Biochemist: The target is an aryl-sulfate sulfotransferase from Alphaproteobacteria, possibly just one domain of it: MRKRSLTISGHRTSIALEPAFWDALERMAASRGLTVPQLIARIDEERAEPNLSSSLRVAILGWALSERL

The starting binder is a nanobody, numbered sequentially along its chain: QVQLQESGGGTVQPGGSLKLSCSAAPERSTFINEMGWFRQAPGQEREFVAGINVYNGYAYYADSVKGRFTISRDNAMNAVYLQMNSVKAEDTAVYYCAARALDISGGGYRIKRYWGQGTQVTVSS

In silico complex, binder last:
Amino acid sequence: MRKRSLTISGHRTSIALEPAFWDALERMAASRGLTVPQLIARIDEERAEPNLSSSLRVAILGWALSERL
Amino acid sequence: QVQLQESGGGTVQPGGSLKLSCSAAPERSTFINEMGWFRQAPGQEREFVAGINVYNGYAYYADSVKGRFTISRDNAMNAVYLQMNSVKAEDTAVYYCAARALDISGGGYRIKRYWGQGTQVTVSS
């Protein structure tokens, strides 16, 4: 588990994720031309789940699942 | 939602080359993970041509176009290209850009497929 302190929408937030999820966030952000805090902010804006780390993992999973076109 | 815009269609002689382009405009809550091309000839069902994975860049093709067509994506990640070489009469079709994307709006996690309007490619003498 790796913790990062980030500024998300003007607020300092501490987020703990496994290293593989941090790598996936970086790749997902880069694919859209975003920084990681910007991507997290977008996921945070839309989440229905109370736990931000859980919302991030579910979004990463949905995006990274490999199903051909 | 994703808006897809094709360009580059036209008439080409058999054995010639043509390059198709597609630009994508995903909404704020939408994240593309696959892009590619389908085609539809008159009286036929829409068929897969080529795709590329946004995450790792892996390209994959229908058997009918392998070795003749190449799909590529630019570093901006919102455009794909189809280089069509050694074209044949059977390549005549409307070519549609397609994307698979994750939509996270409203707390959902939905994968959807999106389509462009199509661009005509005609292989003719």

How does it sit?

Structural biologist: Mostly across the target's helices. In CDR1, Phe31 nestles among target Met28, Arg32, Leu39 and Arg42, while Asn33 meets target Trp63. CDR3 covers target Ile43, Glu46, Val58 and Ala59. The target's tail, Glu67 to Leu69, lies against the binder's Arg100, Tyr60 and framework. All structures and binding changes here come from a model judging predicted interfaces, not from measurement.

Biochemist: Tighter or looser binding after Y58K and R100F?

Structural biologist: Predicted tighter, so both swaps enter the current lead. In CDR3, Phe100 gives up arginine's hydrogen bond to the target's Glu67 backbone and rests against Glu67 and Arg68. Binder Asn33 gains backbone partners at target Ala64 and Ser66. Position 58, in CDR2, only grazed the target and now makes no steady contact. Neither swap can be credited alone.

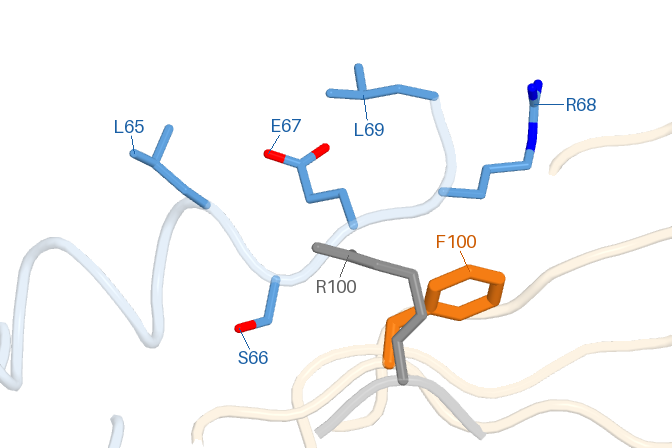
R100F beside target Leu65 to Leu69, with the old side chain gray, the new one orange and target residues blue. In every panel, a dashed line is a polar contact in that particular model; only those that persist from model to model count as bonds in the text.

Biochemist: How do N33W and F100E look for binding?

Structural biologist: Very poor; the model cannot place this variant reliably. Tryptophan probably cannot reproduce Asn33's hydrogen bonds to the backbone of target Trp63, Ala64 and Ser66, and Glu100 would bring negative charge near target Glu67.

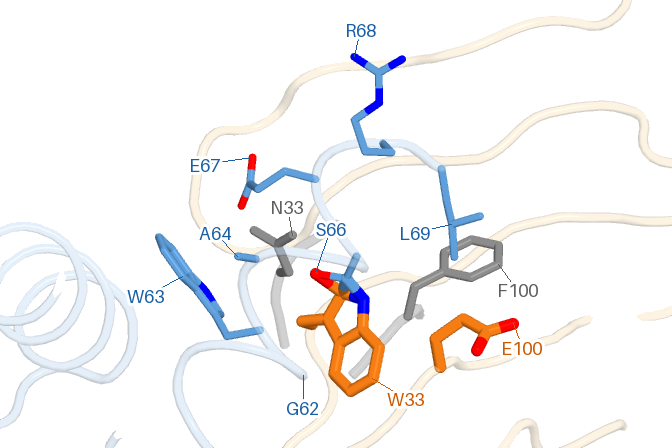
N33W and F100E near target Trp63, Ser66 and Glu67.

Biochemist: How would P26E with N33S change the interaction?

Structural biologist: It would weaken it greatly, by prediction. Glu26, in CDR1, adds a salt bridge to target Arg32, but Ser33 replaces asparagine's backbone bonding with a hydrogen bond to target Ser66. CDR3 also loses its backbone bonds to Ser66. A new charge pair is no guarantee of a gain.

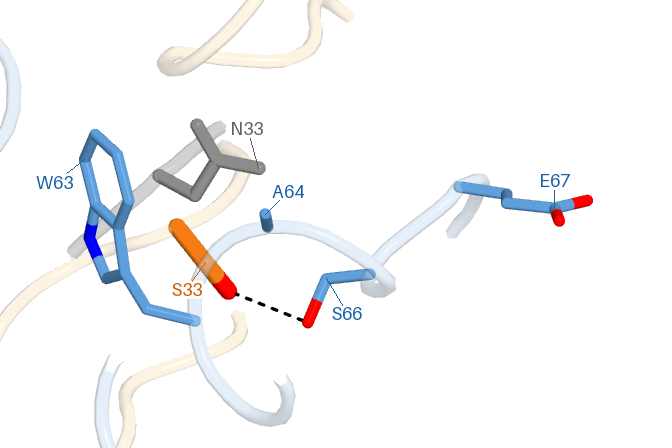
N33S beside target Trp63, Ala64, Ser66 and Glu67.

Biochemist: Is P26G expected to increase affinity?

Structural biologist: No; a large decrease is expected. Proline packs against and backbone-bonds to target Arg32, which glycine only brushes. Those CDR3 bonds to target Ser66 vanish again, so proline's rigidity may help position the whole binder.

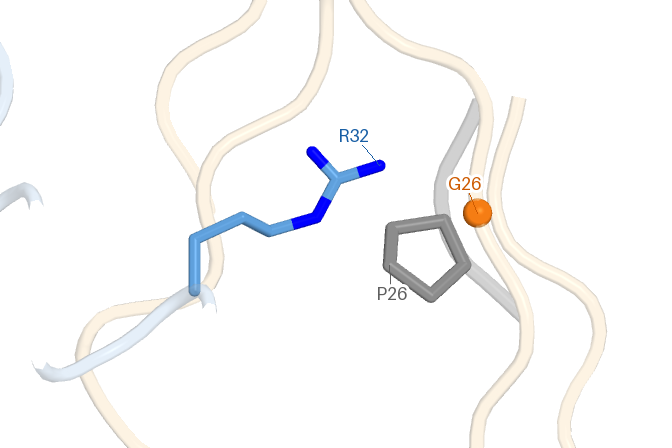
P26G next to target Arg32.

Biochemist: Tighter or looser after R28Y, E34H, Y55R and L102I?

Structural biologist: Far looser in the prediction, with no dependable structure. Tyr28 cannot keep arginine's salt bridge to target Glu45, Arg55 would face target Arg27, and isoleucine's branching may fit badly where Leu102 covers target Ala59, Gly62 and Trp63. The blame can't be divided among the four.

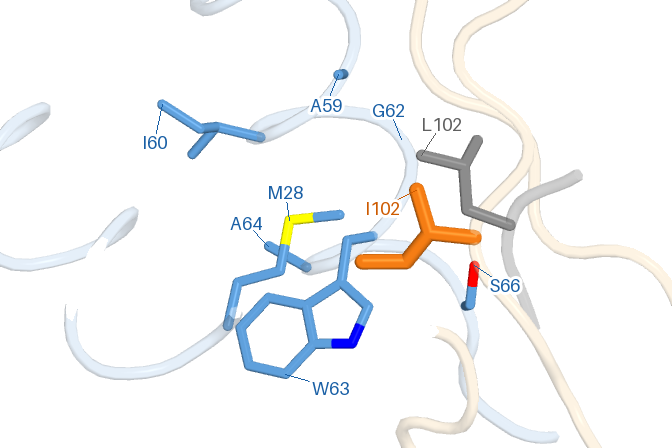
L102I near target Ala59, Gly62 and Trp63, with the variant laid onto the earlier design's pose.

Biochemist: How do E34Q, K58Y, F100R and G108V look?

Structural biologist: Predicted binding deteriorates badly, and the placement is uncertain. This undoes the first round, neutralizes binder Glu34 near target Glu67, and enlarges Gly108, which has no steady contact. Removing a like-charge pairing sounds helpful, but doesn't rescue this combination.

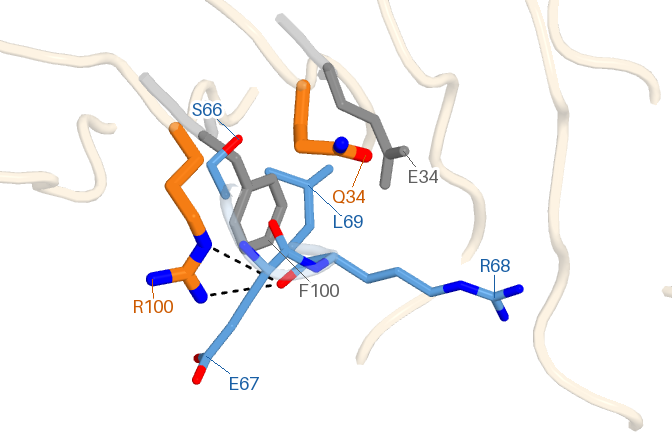
E34Q and F100R beside target Ser66 to Leu69.

Biochemist: How would G107Y change the interaction?

Structural biologist: The model has it weakening sharply, with no convincing docking. Gly107 in CDR3 bonds backbone to backbone with target Glu46. That close approach probably depends on glycine's small size and flexibility.

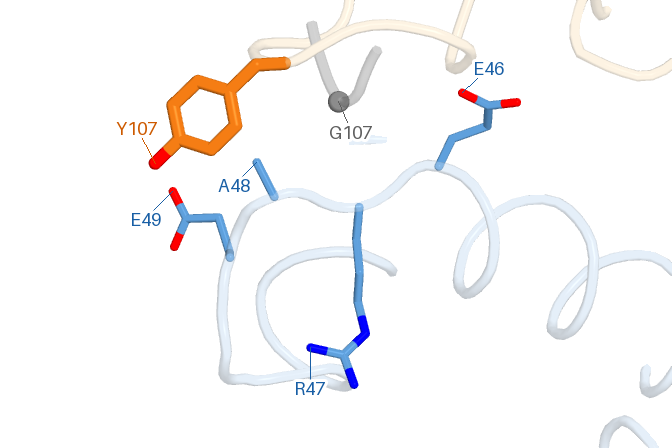
G107Y near target Glu46 to Glu49, with the variant laid onto the earlier design's pose.

Biochemist: Is E34Y expected to increase affinity?

Structural biologist: No; a steep drop is expected, and the binder's position becomes unclear. Glu34, at the end of CDR1, is close to the like-charged target Glu67, yet replacing it with tyrosine hurts. The old contacts don't explain that.

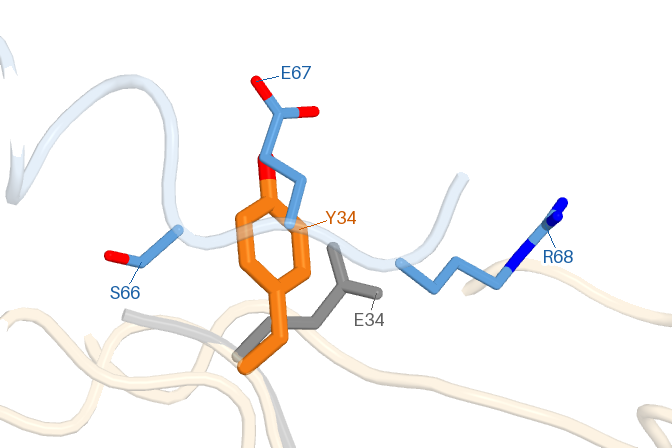
E34Y near target Ser66, Glu67 and Arg68, with the variant laid onto the earlier design's pose.

Biochemist: Tighter or looser after P26R, E27Y, A101Y and L102V?

Structural biologist: Much looser, as modelled, without a trustworthy complex. Binder residues 26 and 27 hold target Arg32 through their backbone, and 101 and 102 do likewise with target Ser66. Arg26 might repel Arg32, Tyr101 might crowd the helix, and valine has less reach than leucine.

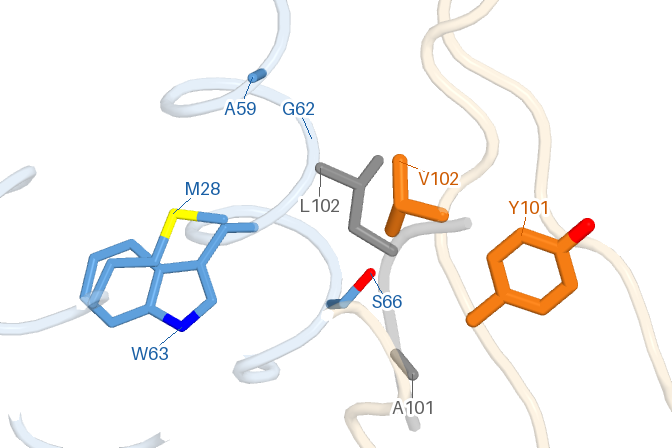
L102V and A101Y near target Ala59, Gly62, Trp63 and Ser66.

Biochemist: How do F31W and F100L look?

Structural biologist: Very poor by prediction, with no settled arrangement. Tryptophan may be too large for Phe31's pocket between target Met28, Arg32, Leu39 and Arg42. Leu100 also removes the flat ring lying against the target's tail, so either could be responsible.

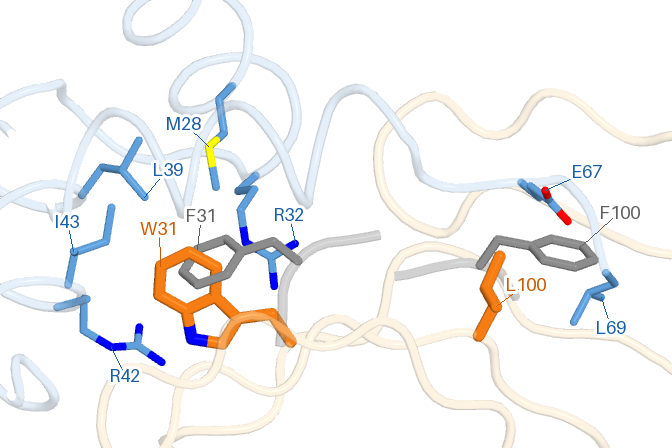
F31W and F100L with target Met28, Arg32, Leu39, Arg42, Glu67 and Leu69.

Biochemist: How would R28K, F31Q, I32F and Y109S change the interaction?

Structural biologist: They would weaken it severely, according to the model, which finds no reliable fit. Lys28 stays positive, but Gln31 puts a polar group in that largely greasy pocket, and Ser109 removes a ring covering target Ser55, Val58 and Ala59. Lost packing is a plausible cause.

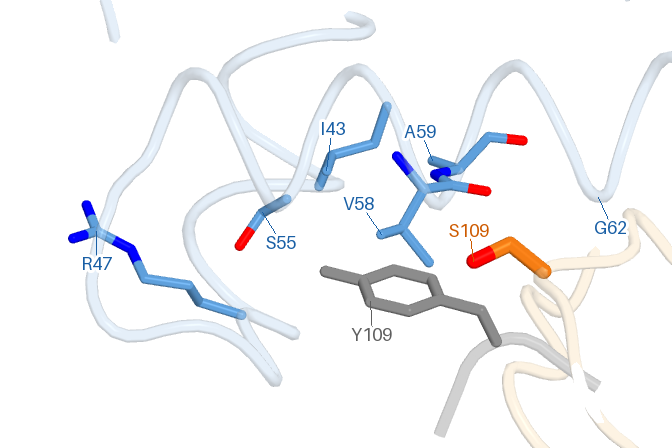
Y109S near target Ser55, Val58 and Ala59.

Biochemist: Are I104L and R113Y expected to increase affinity?

Structural biologist: No; a large decrease is expected, with the pose in doubt. In CDR3, Ile104 packs against target Ile43 and Glu46, while Arg113 hardly reaches target Leu69. Isoleucine's exact shape may matter, though this round doesn't isolate it.

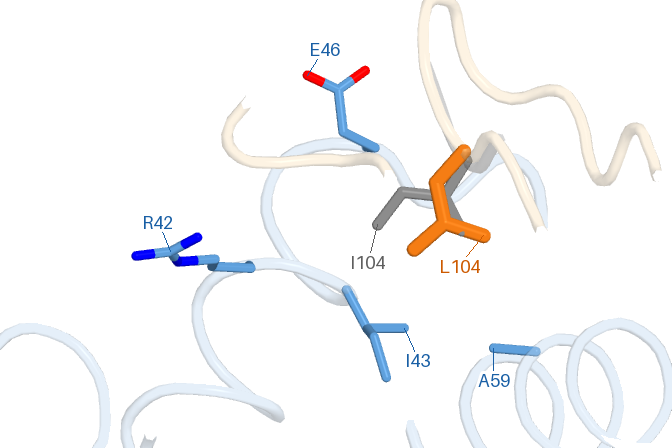
I104L near target Arg42, Ile43, Glu46 and Ala59.

Biochemist: Tighter or looser after F100Y and G106D?

Structural biologist: Predicted looser. Tyr100 keeps phenylalanine's contacts and adds target Ser66. Asp106 retains the backbone bond to target Glu46 but sets a negative charge beside it, making repulsion the likelier explanation.

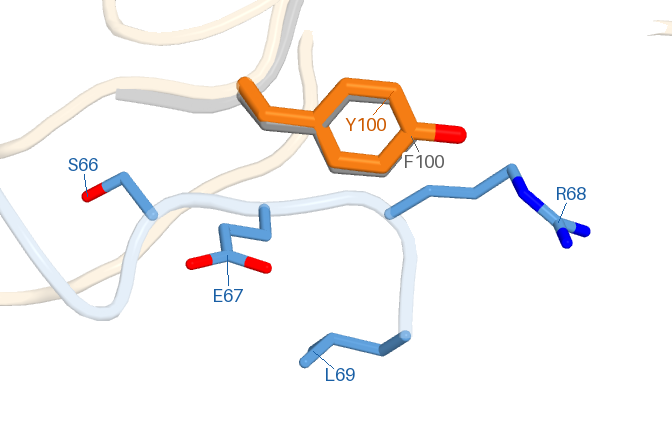
F100Y beside target Ser66 to Leu69.

Biochemist: How does Y55A look?

Structural biologist: Promising: predicted binding improves, and Ala55 joins the current lead. This CDR2 tyrosine leaned on target Arg27, whereas alanine touches target Trp63. The smaller side chain may let the loop settle more comfortably against that ring.

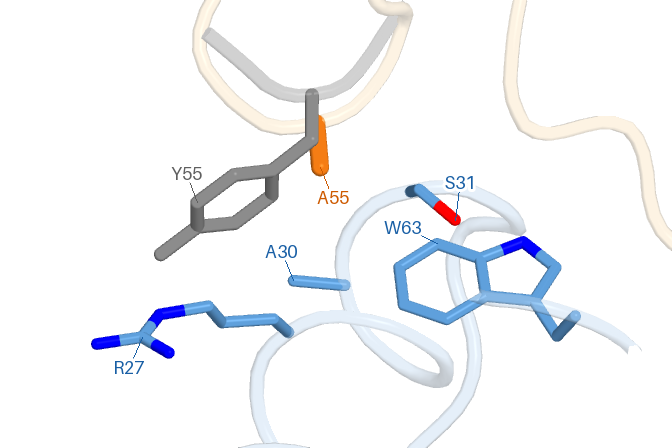
Y55A with target Arg27, Ala30, Ser31 and Trp63.

Biochemist: How would E34A change the interaction?

Structural biologist: The prediction is a drastic weakening, with no secure placement. Despite their matching charges, binder Glu34 packs against target Glu67 in the current lead. Alanine may leave a gap that its neighbors cannot fill.

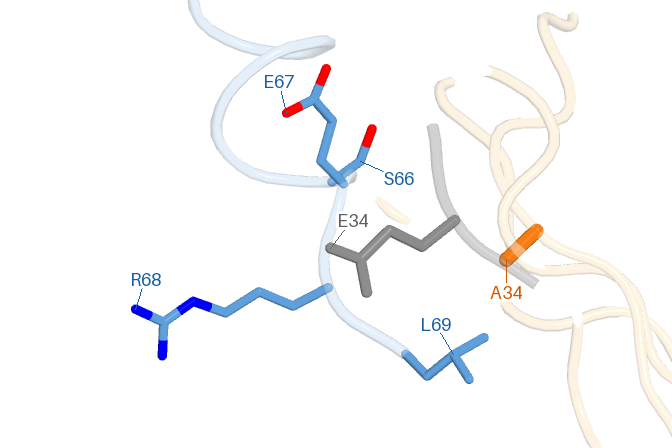
E34A beside target Ser66 to Leu69.

Biochemist: Is F100R expected to increase affinity?

Structural biologist: No; a decrease is expected. Arginine regains its bond to the target's Glu67 backbone, and framework Phe38 and Phe48 touch target Leu69 again. But binder Asn33 loses its bonds to target Ala64 and Ser66, a trade that seems unfavorable here.

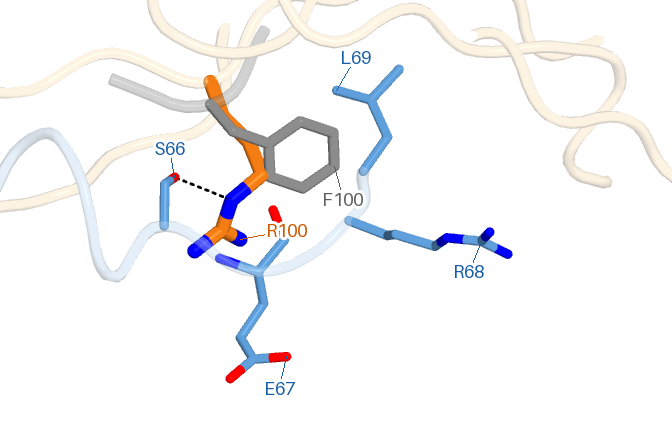
F100R beside target Ser66 to Leu69.

Biochemist: Tighter or looser after E34A, F100R, S105G and I111V?

Structural biologist: Predicted tighter, and all four pass into the current lead, although the first two each hurt alone. Ala34 now contacts target Arg68 and Leu69, Arg100 bonds to the Arg68 backbone, and binder Asn53 bonds to the target's Glu67 backbone. Alanine may make room for the tail to rearrange around arginine. Gly105 still only grazes target Glu46, and Val111 keeps isoleucine's contacts with target Gly62, Leu65 and Ser66, but either could contribute.

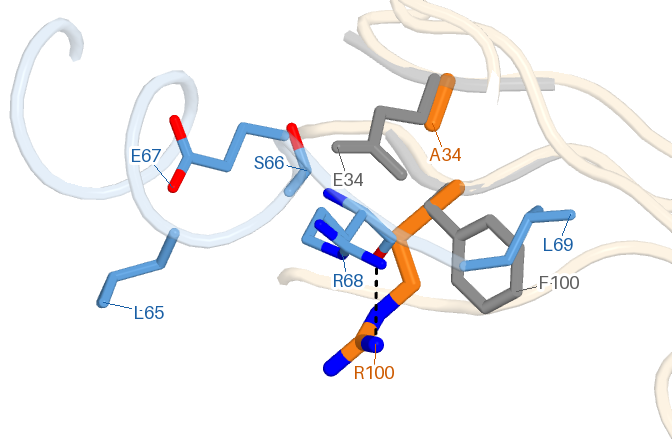
F100R and E34A beside target Leu65 to Leu69.

Biochemist: How do I104S and G107A look?

Structural biologist: Very poor in the model. Ser104 hydrogen-bonds to target Glu46 but abandons the packing on Ile43, and Ala107 loses glycine's backbone bond to Glu46. CDR1 also sheds contacts with target Arg32 and Arg42, suggesting the disturbance spreads.

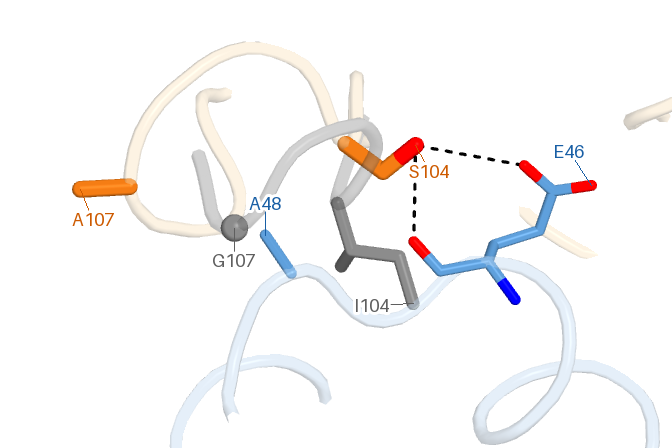
I104S and G107A near target Glu46 and Ala48, with the old binder laid onto the new pose.

Biochemist: How would N53K, G105R, G107Y and Y109F change the interaction?

Structural biologist: They are predicted to weaken it greatly. Lys53 trades a backbone bond for a position beside the like-charged target Arg68. Arg105 gains a salt bridge to target Glu46, but binder residues 106 and 107 lose their backbone bonds to it. Tyr107 reaches target Ala48 and Glu49, and Phe109 shifts toward target Leu61 and Leu65, apparently without compensating.

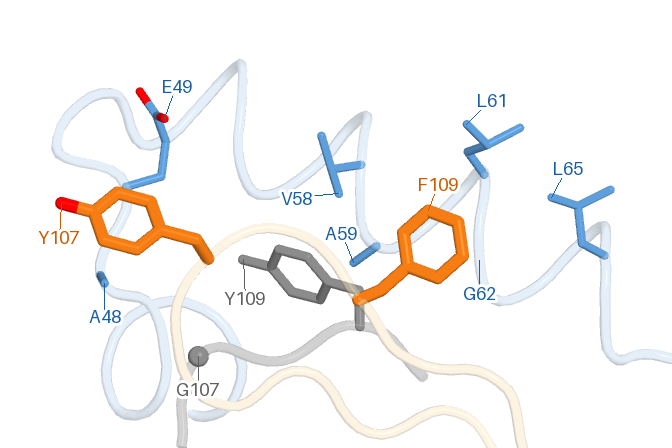
Y109F and G107Y with target Ala48, Glu49, Val58, Leu61 and Leu65.

Biochemist: Which design comes out best?

Structural biologist: The one from round 17, carrying E34A, Y55A, Y58K, S105G and I111V, with position 100 back at arginine. Its interface is confidently modelled, and its predicted binding is far better than the start's.

Its sequence is: QVQLQESGGGTVQPGGSLKLSCSAAPERSTFINAMGWFRQAPGQEREFVAGINVANGKAYYADSVKGRFTISRDNAMNAVYLQMNSVKAEDTAVYYCAARALDIGGGGYRVKRYWGQGTQVTVSS

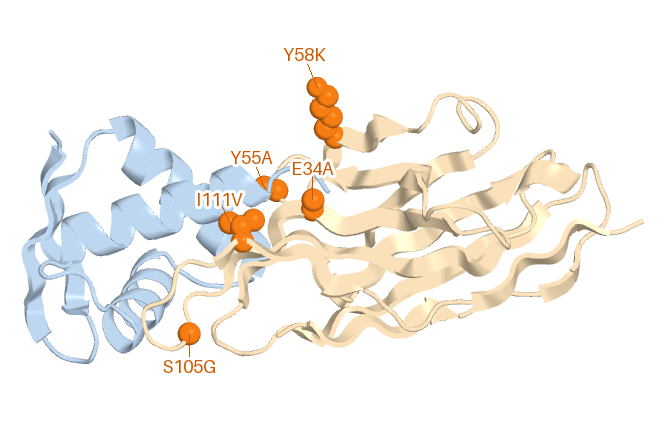
The final complex, with the target pale blue, the binder pale orange and side chains that differ from the start as orange spheres.

Biochemist: So what does this target want from a binder?

Structural biologist: The predictions favor hydrophobic packing on its helices, secured by backbone hydrogen bonds. In CDR1, that means Phe31 in the pocket by target Met28 and Leu39, Arg28 pairing with target Glu45, Asn33 bonding to the target's Trp63 backbone, and a rigid Pro26. In CDR3, Leu102, Ile104, Tyr109 and Val111 cover the helical surface, while glycines at 106 and 107 bond to target Glu46. Support for several of these comes only from contacts and combined swaps.

Beside target Trp63, the predictions prefer a small residue at binder position 55. At the target's tail, positions 34 and 100 seem best chosen together: glutamate with phenylalanine or, in the best design, alanine with arginine, accompanied by Asn53's backbone bond. They disfavor replacing Gly107 or Pro26, putting polar residues in place of the hydrophobic anchors, adding like charges near target Glu46 or Arg68, and accepting a new salt bridge when backbone hydrogen bonds are lost along with it.